Mutating a minibinder against an Mrr domain protein

The target was a type IV restriction endonuclease Mrr domain-containing protein from unclassified Richelia.

Target sequence: MLEVKNNYYLIADEYGTPELKISNLLRAFSSCPQKLGEGYKEVGLGLFTDEPQLSFLDFYLKQGEKLIIGEIRNYPVLNLDVATSIQEELKVSMQEANAQEAILIVPSIVSTEIQDYLKQHNIIVWDIEDIQVIEEIRNNLIKETVPIQQLAHA

Starting minibinder sequence: MKTLEEAREEAKNLILKAMKEFKEDYKKKHGEDPTKKEEDAFWDYVEKIYYPPYYKYKNQYRKERR

Structure prediction before any mutation:
């Protein structure tokens, strides 16, 4: 058991990319999408979707009947030039998916100025700080306990 | 000649097959299912093998939309 586990973990840890790790993180919420945000009913990945119109996306969220498309970009810096380019790309993606909102995940720090620019185009940024919060939520899904010593009576 | 959708289906099917075989082999050898952490690590490993060929077509699709 230990040798097999070590082999799998060593190989997986050595070759992870941020995009694949973030996708794996989001997949963990497929059974509990509401943990990512109020009202979310579905989290899906484009690679695995059965809906052809969503297959080109990195991910998507459904909030009631509202579709939010998602893209993951491993930008070391998201400056205005790059933000303008991705905004134009995501505008096309939103039109093709019939969505009015997008989430852009960037595993780096993104300035308030750039986040505000993208928000004007209905694009919400989840930067590295947001990803860390999501990772903490995922970790709590498997470690939830109730402190018995604080339950003097029920 | 391969389309983006064909590349996606190939990657999806290879990943899902590898995950199914991993879980079956793990249970056969260890008598229990893998933990969530172990499963996620193997997802990452399998995706590193099969995602890059698909990513090539996805990148071309992204360039053509500009």
């Amino acid at each position: 058991m230990l040798e097999v586990k070590n082999n799998y973990y060593l190989i997986a840890d050595e070759y992870g990319t941020p995009e694949l790790k973030i996708s794996n993180l989001l997949r963990a919420f497929s059974s509990c999408p509401q943990k990512l945000g109020e009202g979310y009913k579905e989290v899906g990945l484009g690679l695995f979707t059965d809906e052809p119109q969503l297959s080109f996306l990195d991910f998507y969220l459904k909030q009631g009947e509202k579709l939010i498309i998602g893209e993951i970009r491993n930008y070391p810096v998201l400056n205005l030039d790059v933000a303008t380019s991705i905004q134009e790309e995501l505008k096309v993606s939103m039109q093709e998916a019939n969505a009015q909102e997008a989430i852009l995940i960037v595993p780096s720090i993104v300035s308030t100025e750039i986040q505000d620019y993208l928000k004007q185009h209905n694009i919400i940024v989840w930067d590295i700080e947001d990803i860390q919060v999501i990772e903490e939520i995922r970790n709590n899904l498997i470690k939830e306990t109730v402190p018995i010593q604080q339950l003097a009576h029920a | 000649m391969k389309t983006l959708e064909e590349a996606r289906e190939e990657a999806k099917n290879l990943i899902l097959k590898a995950m199914k075989e991993f879980k079956e082999d793990y249970k056969k050898k260890h008598g229990e299912d893998p933990t969530k952490k172990e499963e996620d690590a193997f997802w990452d490993y399998v995706e590193k093998i099969y995602y890059p060929p698909y990513y090539k077509y996805k990148n071309q699709y992204r360039k053509e939309r500009r």

All the structures and outcomes that follow were computed rather than measured, so real binding may differ.

1. The first variant combined Y26W, E47D and Y54T. On the binder's second helix, E47 had rested against target L20 and Y54 against target L47, while Y26, on the first helix, had no steady partner. This binder was predicted to underperform the starting design. It could not be placed on the target with confidence. The shorter side chains may have fallen short of the leucines, but no mutation could be singled out.

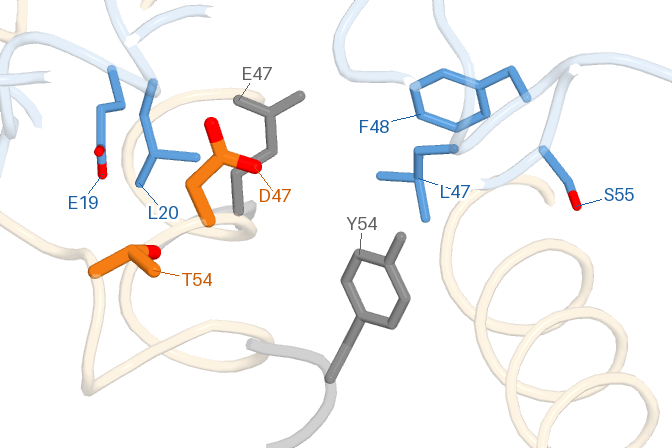
E47D and Y54T laid onto the earlier pose, with old side chains in gray, new ones in orange, and target residues including L20 and L47 in blue. Dashes in these pictures mark polar contacts in a single prediction; some don't hold up in repeat predictions, and the text doesn't count them.

2. Next came D44E, K48Q and Y54V, all on the second helix. Binder D44 had grazed target N24, binder K48 had brushed target I11, A12, D13 and L20, and binder Y54 had leaned on target L47. When assessed, the variant trailed the starting design in predicted binding. No reliable complex emerged, though losing the tyrosine ring was one plausible cause.

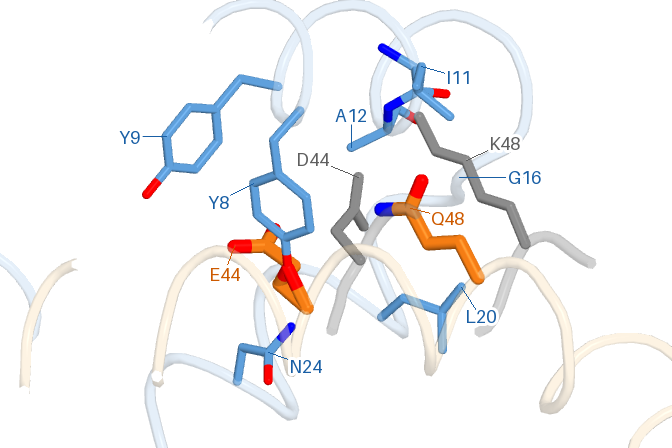
K48Q and D44E, with target residues including I11, A12, L20 and N24.

3. R8K was then tried alone. From the binder's first helix, R8 had hydrogen-bonded to the backbone of target G46, L47 and T49 and lain against L47 and S55. The predicted outcome for binding was a decline. The placement became uncertain, suggesting that this design relied on arginine's branched tip, which can bridge backbone oxygens more widely than lysine's amine.

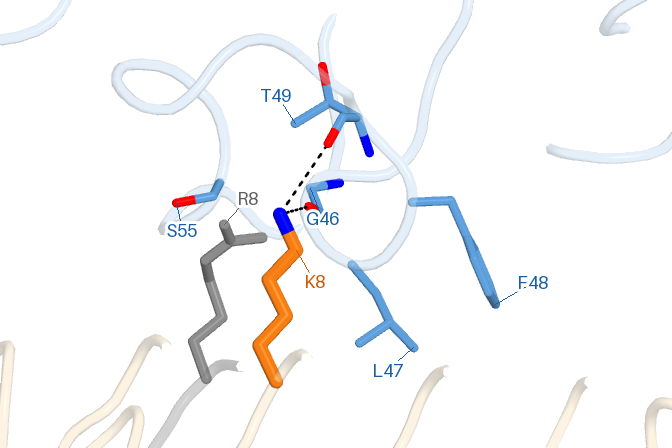
R8K beside target G46, L47, T49 and S55.

4. L4F changed a leucine near the binder's N-terminus that had made no lasting contact with the target. The model estimated that it greatly boosted binding, and this became the best design so far. The binder shifted, and its F4 settled against target S55 and F56. The larger ring probably reached a surface that leucine could not hold.

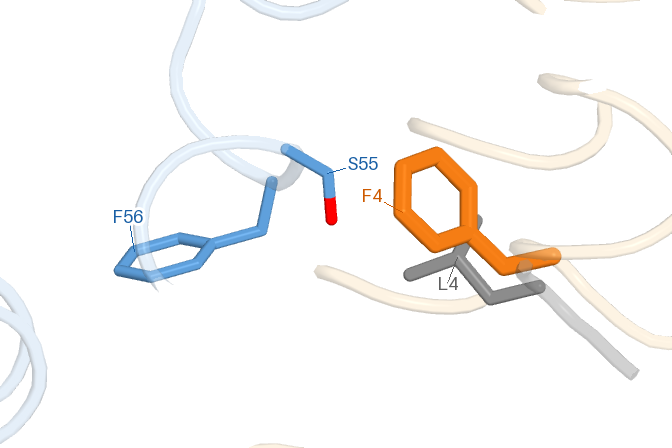
L4F beside target S55 and F56.

5. With F4 kept, R8K was paired with Y57V. Binder R8 had still held the backbone of target G46, L47 and T49, while binder Y57 had no regular contact. The resulting binder fell below the best design so far in predicted binding. Its K8 stayed against target L47 and S55 but bonded only to T49. Binder Y51 gained contact with target L47, and binder E47 lost a salt bridge to target R27. The missing polar contacts may explain the drop, although Y57V could have contributed.

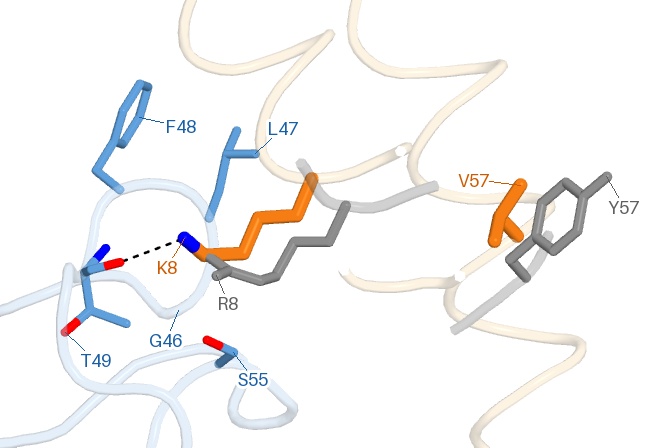
R8K and Y57V, with target G46 through T49 and S55.

6. The next variant carried K12R and Y54H. Binder K12, on the first helix, had touched target F48 and formed a salt bridge with D50, and binder Y54 had covered target L47. On assessment, predicted binding was far below that of the best design so far. There was no dependable pose to inspect, but the smaller, more polar histidine may have suited the leucine poorly.

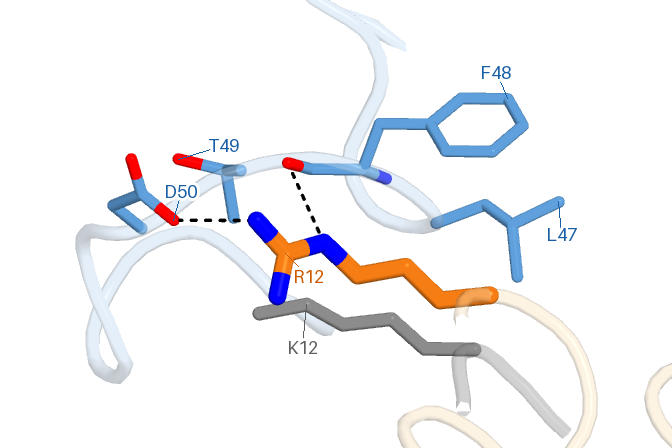
K12R beside target L47, F48, T49 and D50.

7. E5D and D40E changed length while keeping charge. Binder E5 had hydrogen-bonded to target S55, and binder D40, on the second helix, had paired with target R138. The computed outcome was essentially no change, and neither mutation was kept. Binder D5 lost steady contact, E40 bridged target R27 and R138, and binder R62 reached target F56. The gains and the loss may have cancelled.

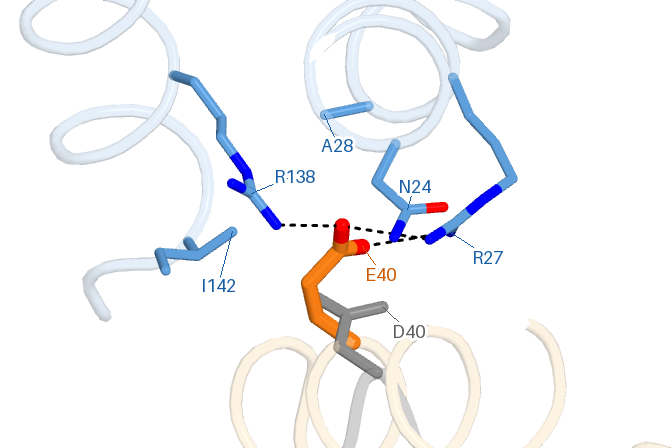
D40E, with target residues including R27 and R138.

8. E5F and L16F put rings on the first helix, where binder E5 had bonded to target S55 and binder L16 had touched target F48. The model estimated that the pair boosted binding, and both were carried forward. Binder F5 met target F56, and binder F16 stayed on target F48. Binder Y51, P52 and Y55 gained contacts with target G16, Y15 and E14, respectively. Broader packing may have outweighed the loss of salt bridges to target D50 and R138 and of binder F4's contact with target S55.

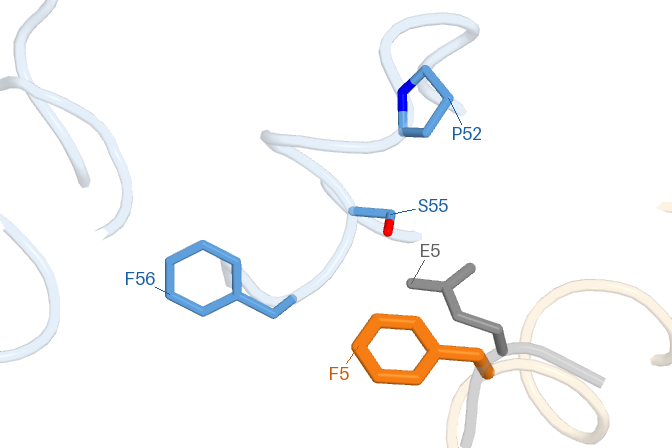
E5F beside target P52, S55 and F56.

9. A11D, W43P and Y54I came together. Binder A11 had skimmed target L47, binder Y54 had rested on it, and binder W43 had lain against target R27 and F48. This binder was expected to perform far worse than the best design so far. Its position was unresolved. Proline probably disturbed the second helix as well as removing a broad ring, and aspartate may have been unwelcome beside a leucine.

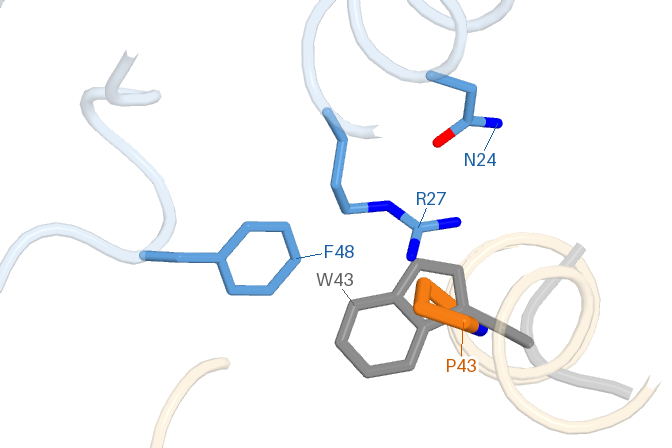
W43P laid onto the earlier pose, with target N24, R27 and F48.

10. Y54R, Y55Q and R65N altered the later part of the second helix. Binder Y54 had touched target L47, and binder Y55 had lain along target E14, Y15 and G16 while bonding to E19. Binder R65 had engaged target F56, S93 and E96. Once assessed, the variant lagged far behind the best design so far in predicted binding. The model found no convincing arrangement, perhaps because aromatic surface and a salt bridge were removed together.

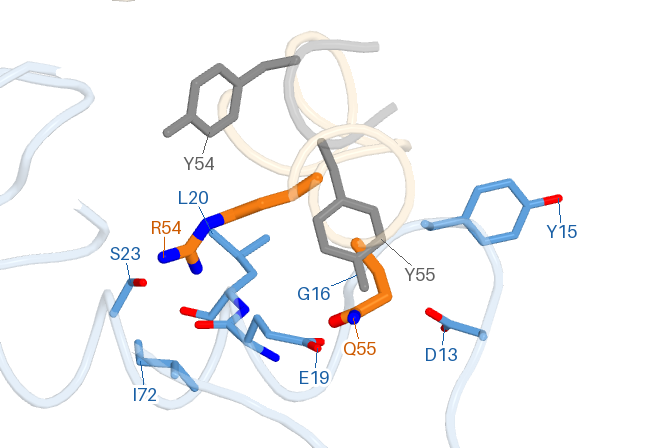
Y55Q and Y54R laid onto the earlier pose, with target residues including Y15, G16, E19 and L20.

11. E32K, E47M and Y61E followed. Binder E32 sat in the connecting loop without a steady partner, E47 had touched target L20 and bonded to N24, and binder Y61 had rested on target F56. The predicted outcome was an improvement, and all three were kept. In a shifted pose, binder M47 lay against target N24 and F48, binder E61 stayed on target F56, and binder K32 remained free. Binder Y51 moved toward target E19 and S23, while binder F5 and P52 left target F56 and Y15. Flexible, nonpolar methionine plausibly suited target F48, though its share was not isolated.

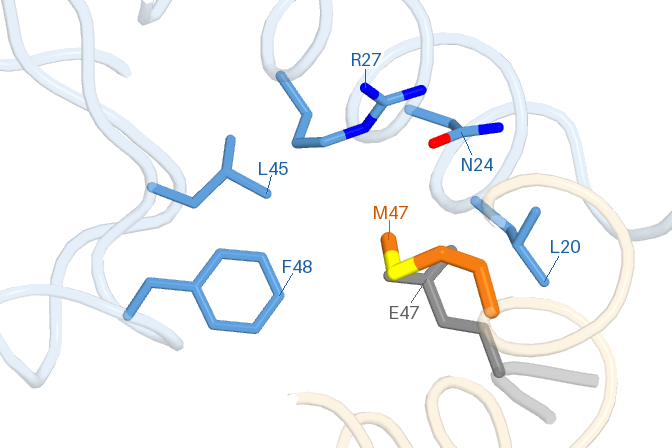
E47M, with target residues including L20, N24 and F48.

12. The next mutations were F4Y, K58L and R62G. Binder F4 had touched target S55 and F56. Near the end of the second helix, binder K58 had bonded to the target's F56 backbone and paired with D58, and binder R62 had paired with target D58 and E71. The model estimated that the set sharply diminished binding. It gave no trustworthy pose, and removing positive charge opposite an acidic patch was a likely contributor.

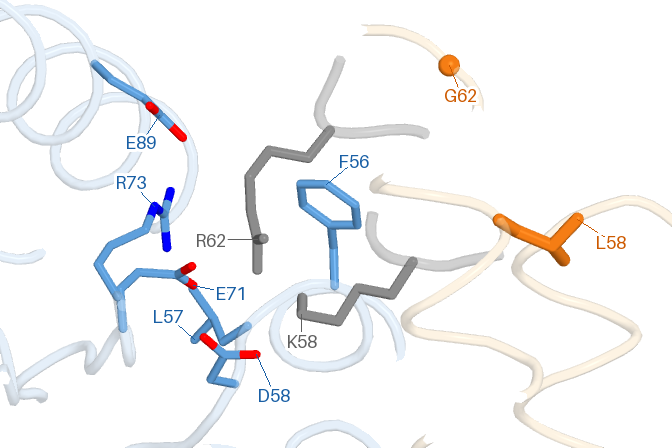
R62G and K58L laid onto the earlier pose, with target residues including F56, D58, E71 and R73.

13. A11M, F16Y and K58W each added bulk. Binder A11 had lightly touched target L47, binder F16 had met target F48, and binder K58 had held target D58 and the F56 backbone. The binder carrying them was predicted to fall far short of the best design so far. Its placement was unreliable, leaving crowding and the loss of lysine's charge as possible explanations.

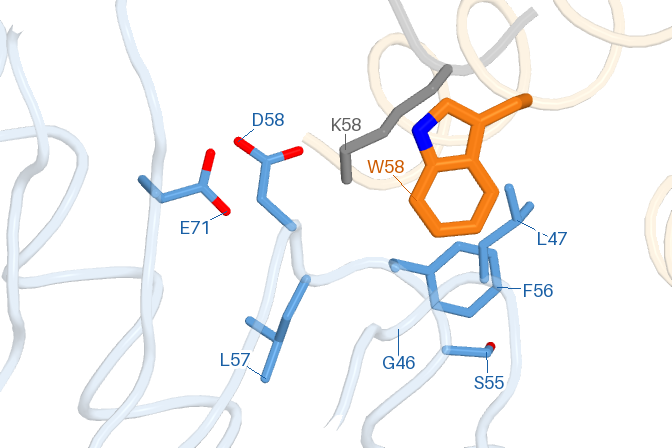
K58W, with target residues including F56, D58 and E71.

14. R8K was now combined with K36F and Y51H. Binder R8 had bonded to the backbone of target G46, L47 and T49. Binder K36, early in the second helix, had only grazed target A28, S31 and L141, and binder Y51 had touched target E19, L20 and S23. When assessed, the variant surpassed the best design so far in predicted binding and replaced it. Binder F36 nestled against target L141, I142 and T145, and binder K58 and R62 gained packing against target F56. Binder K8 bonded only to target T49, and binder H51 kept only target L20. Covering the largely nonpolar helical patch with F36 seemed the likeliest benefit, but it was not tested alone.

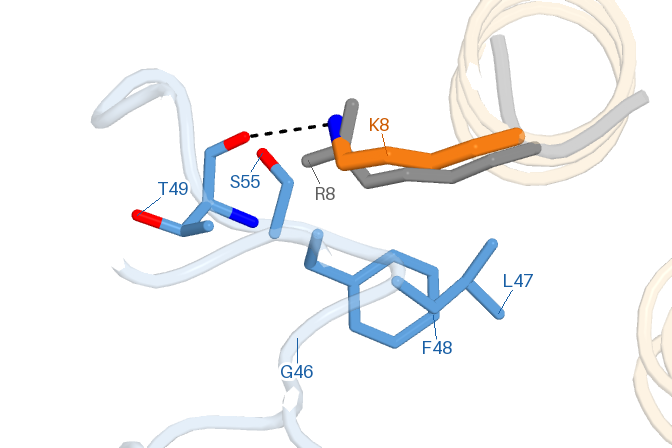
R8K with target G46, L47, F48, T49 and S55.

15. K8R restored the arginine where binder K8 had touched target L47 and S55 and bonded to the T49 backbone. The predicted outcome for binding was no real change, so lysine stayed. The backbone bonds to target G46 and L47 returned, but binder F36 left target T145, and binder K58 and R62 lost their packing against target F56. Arginine's earlier advantage apparently depended on the rest of the interface.

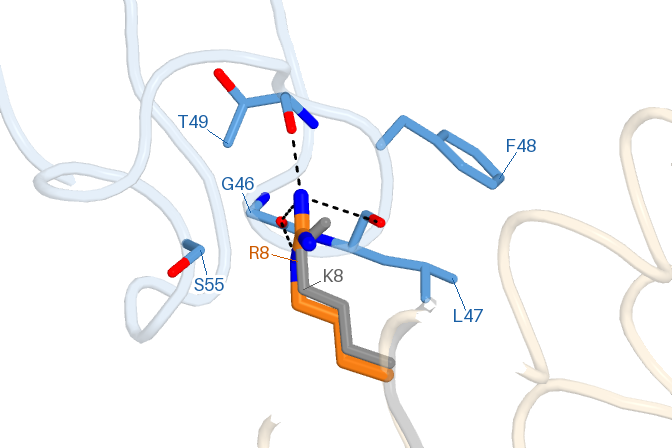
K8R beside target G46, L47, T49 and S55.

16. F36K came with Y54N. Binder F36 had covered target L141, I142 and T145, and binder Y54 had sat against target L47. The model estimated that the pair greatly diminished binding. No pose was well supported. Both mutations put polar side chains opposite nonpolar surface, so either could have been costly.

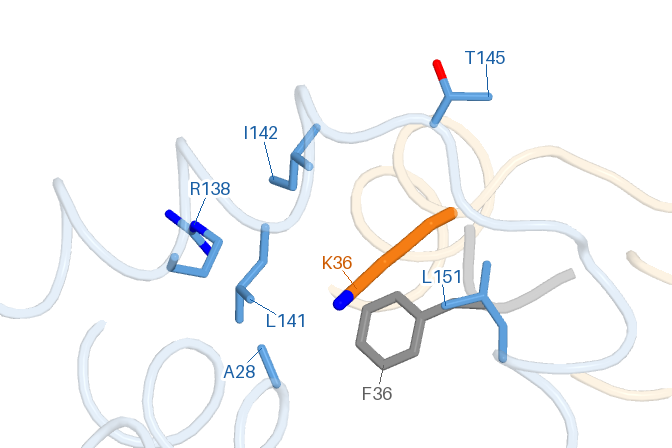
F36K, with target residues including L141, I142 and T145.

17. K58T was made alone. Binder K58 had lain against target F56 and D58, bonding to the backbone of the first and forming a salt bridge with the second. This binder was predicted to underperform the best design so far by a wide margin. Its T58 made no steady contact, F4 left target S55 and F56, and binder Y55 left target E19, although binder K12 and P52 gained target L47. Lysine's reach and charge probably helped seat this whole end of the binder.

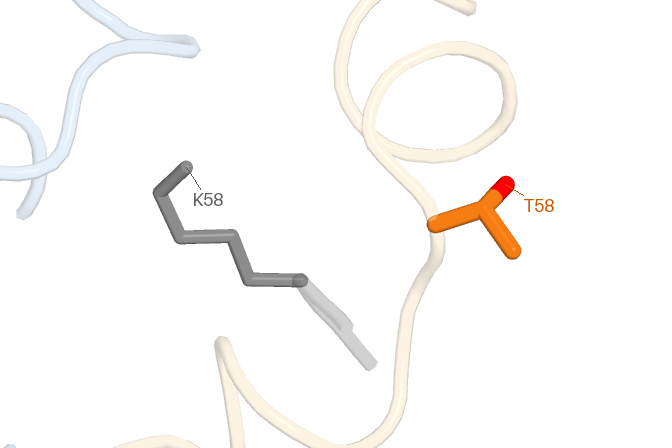
K58T, with the old binder laid onto the new pose and no target residue near enough to draw.

18. F5L, I15L and Y54L placed leucines where the binder had touched target S55, F48 and L47, respectively. On assessment, the variant was weaker in predicted binding than the best design so far. Binder L5 met target F56, and the other leucines kept their positions' partners. Despite new contacts from binder F4, K8 and K12, binder F16 left target F48, and target D58 lost its packing with binder K58 and its salt bridge with binder R62. The leucines may have preserved local contact while altering the wider fit.

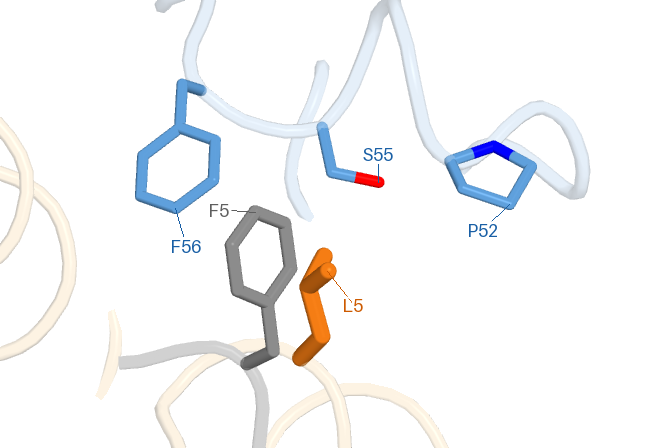
F5L beside target P52, S55 and F56.

The best design overall was variant 14, which was predicted to bind far better than the start and had a confidently modelled interface. It carried L4F, E5F, R8K, L16F, E32K, K36F, E47M, Y51H and Y61E.

Final sequence: MKTFFEAKEEAKNLIFKAMKEFKEDYKKKHGKDPTFKEEDAFWDYVMKIYHPPYYKYKNQERKERR

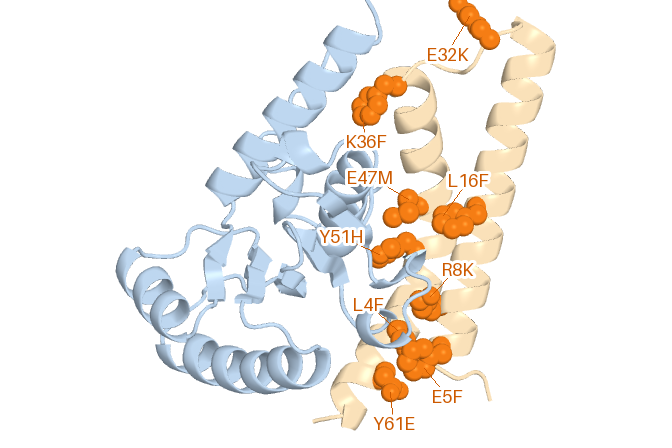
The final complex, with the target in pale blue, the binder in pale orange, and side chains that differ from the start as orange spheres.

The predictions favored large nonpolar side chains over the target's exposed hydrophobic patches. The clearest case was binder F4 against target S55 and F56, with binder F5 alongside. Binder I15, F16, W43 and M47 gathered around target F48, and binder F36 covered target L141 and I142, although support for these came from combined mutations. Tyrosine seemed preferred at binder position 54, against target L47: every variant replacing it fared worse, but each carried other mutations too.

Around these patches, the predictions favored complementary charges. Binder K58 at target D58 had the strongest support. The final model also paired binder R62 with target D58 and E71, binder K12 with target D50, and binder D40 and D44 with target R27 and R138. At binder position 8, facing the target backbone near T49, arginine was preferred early, while lysine served about as well in the final design. The changes to avoid, by these predictions, were a short or uncharged side chain at binder position 58 and, less certainly, proline within the second helix or the loss of the rings at binder positions 36, 43, 54 and 55.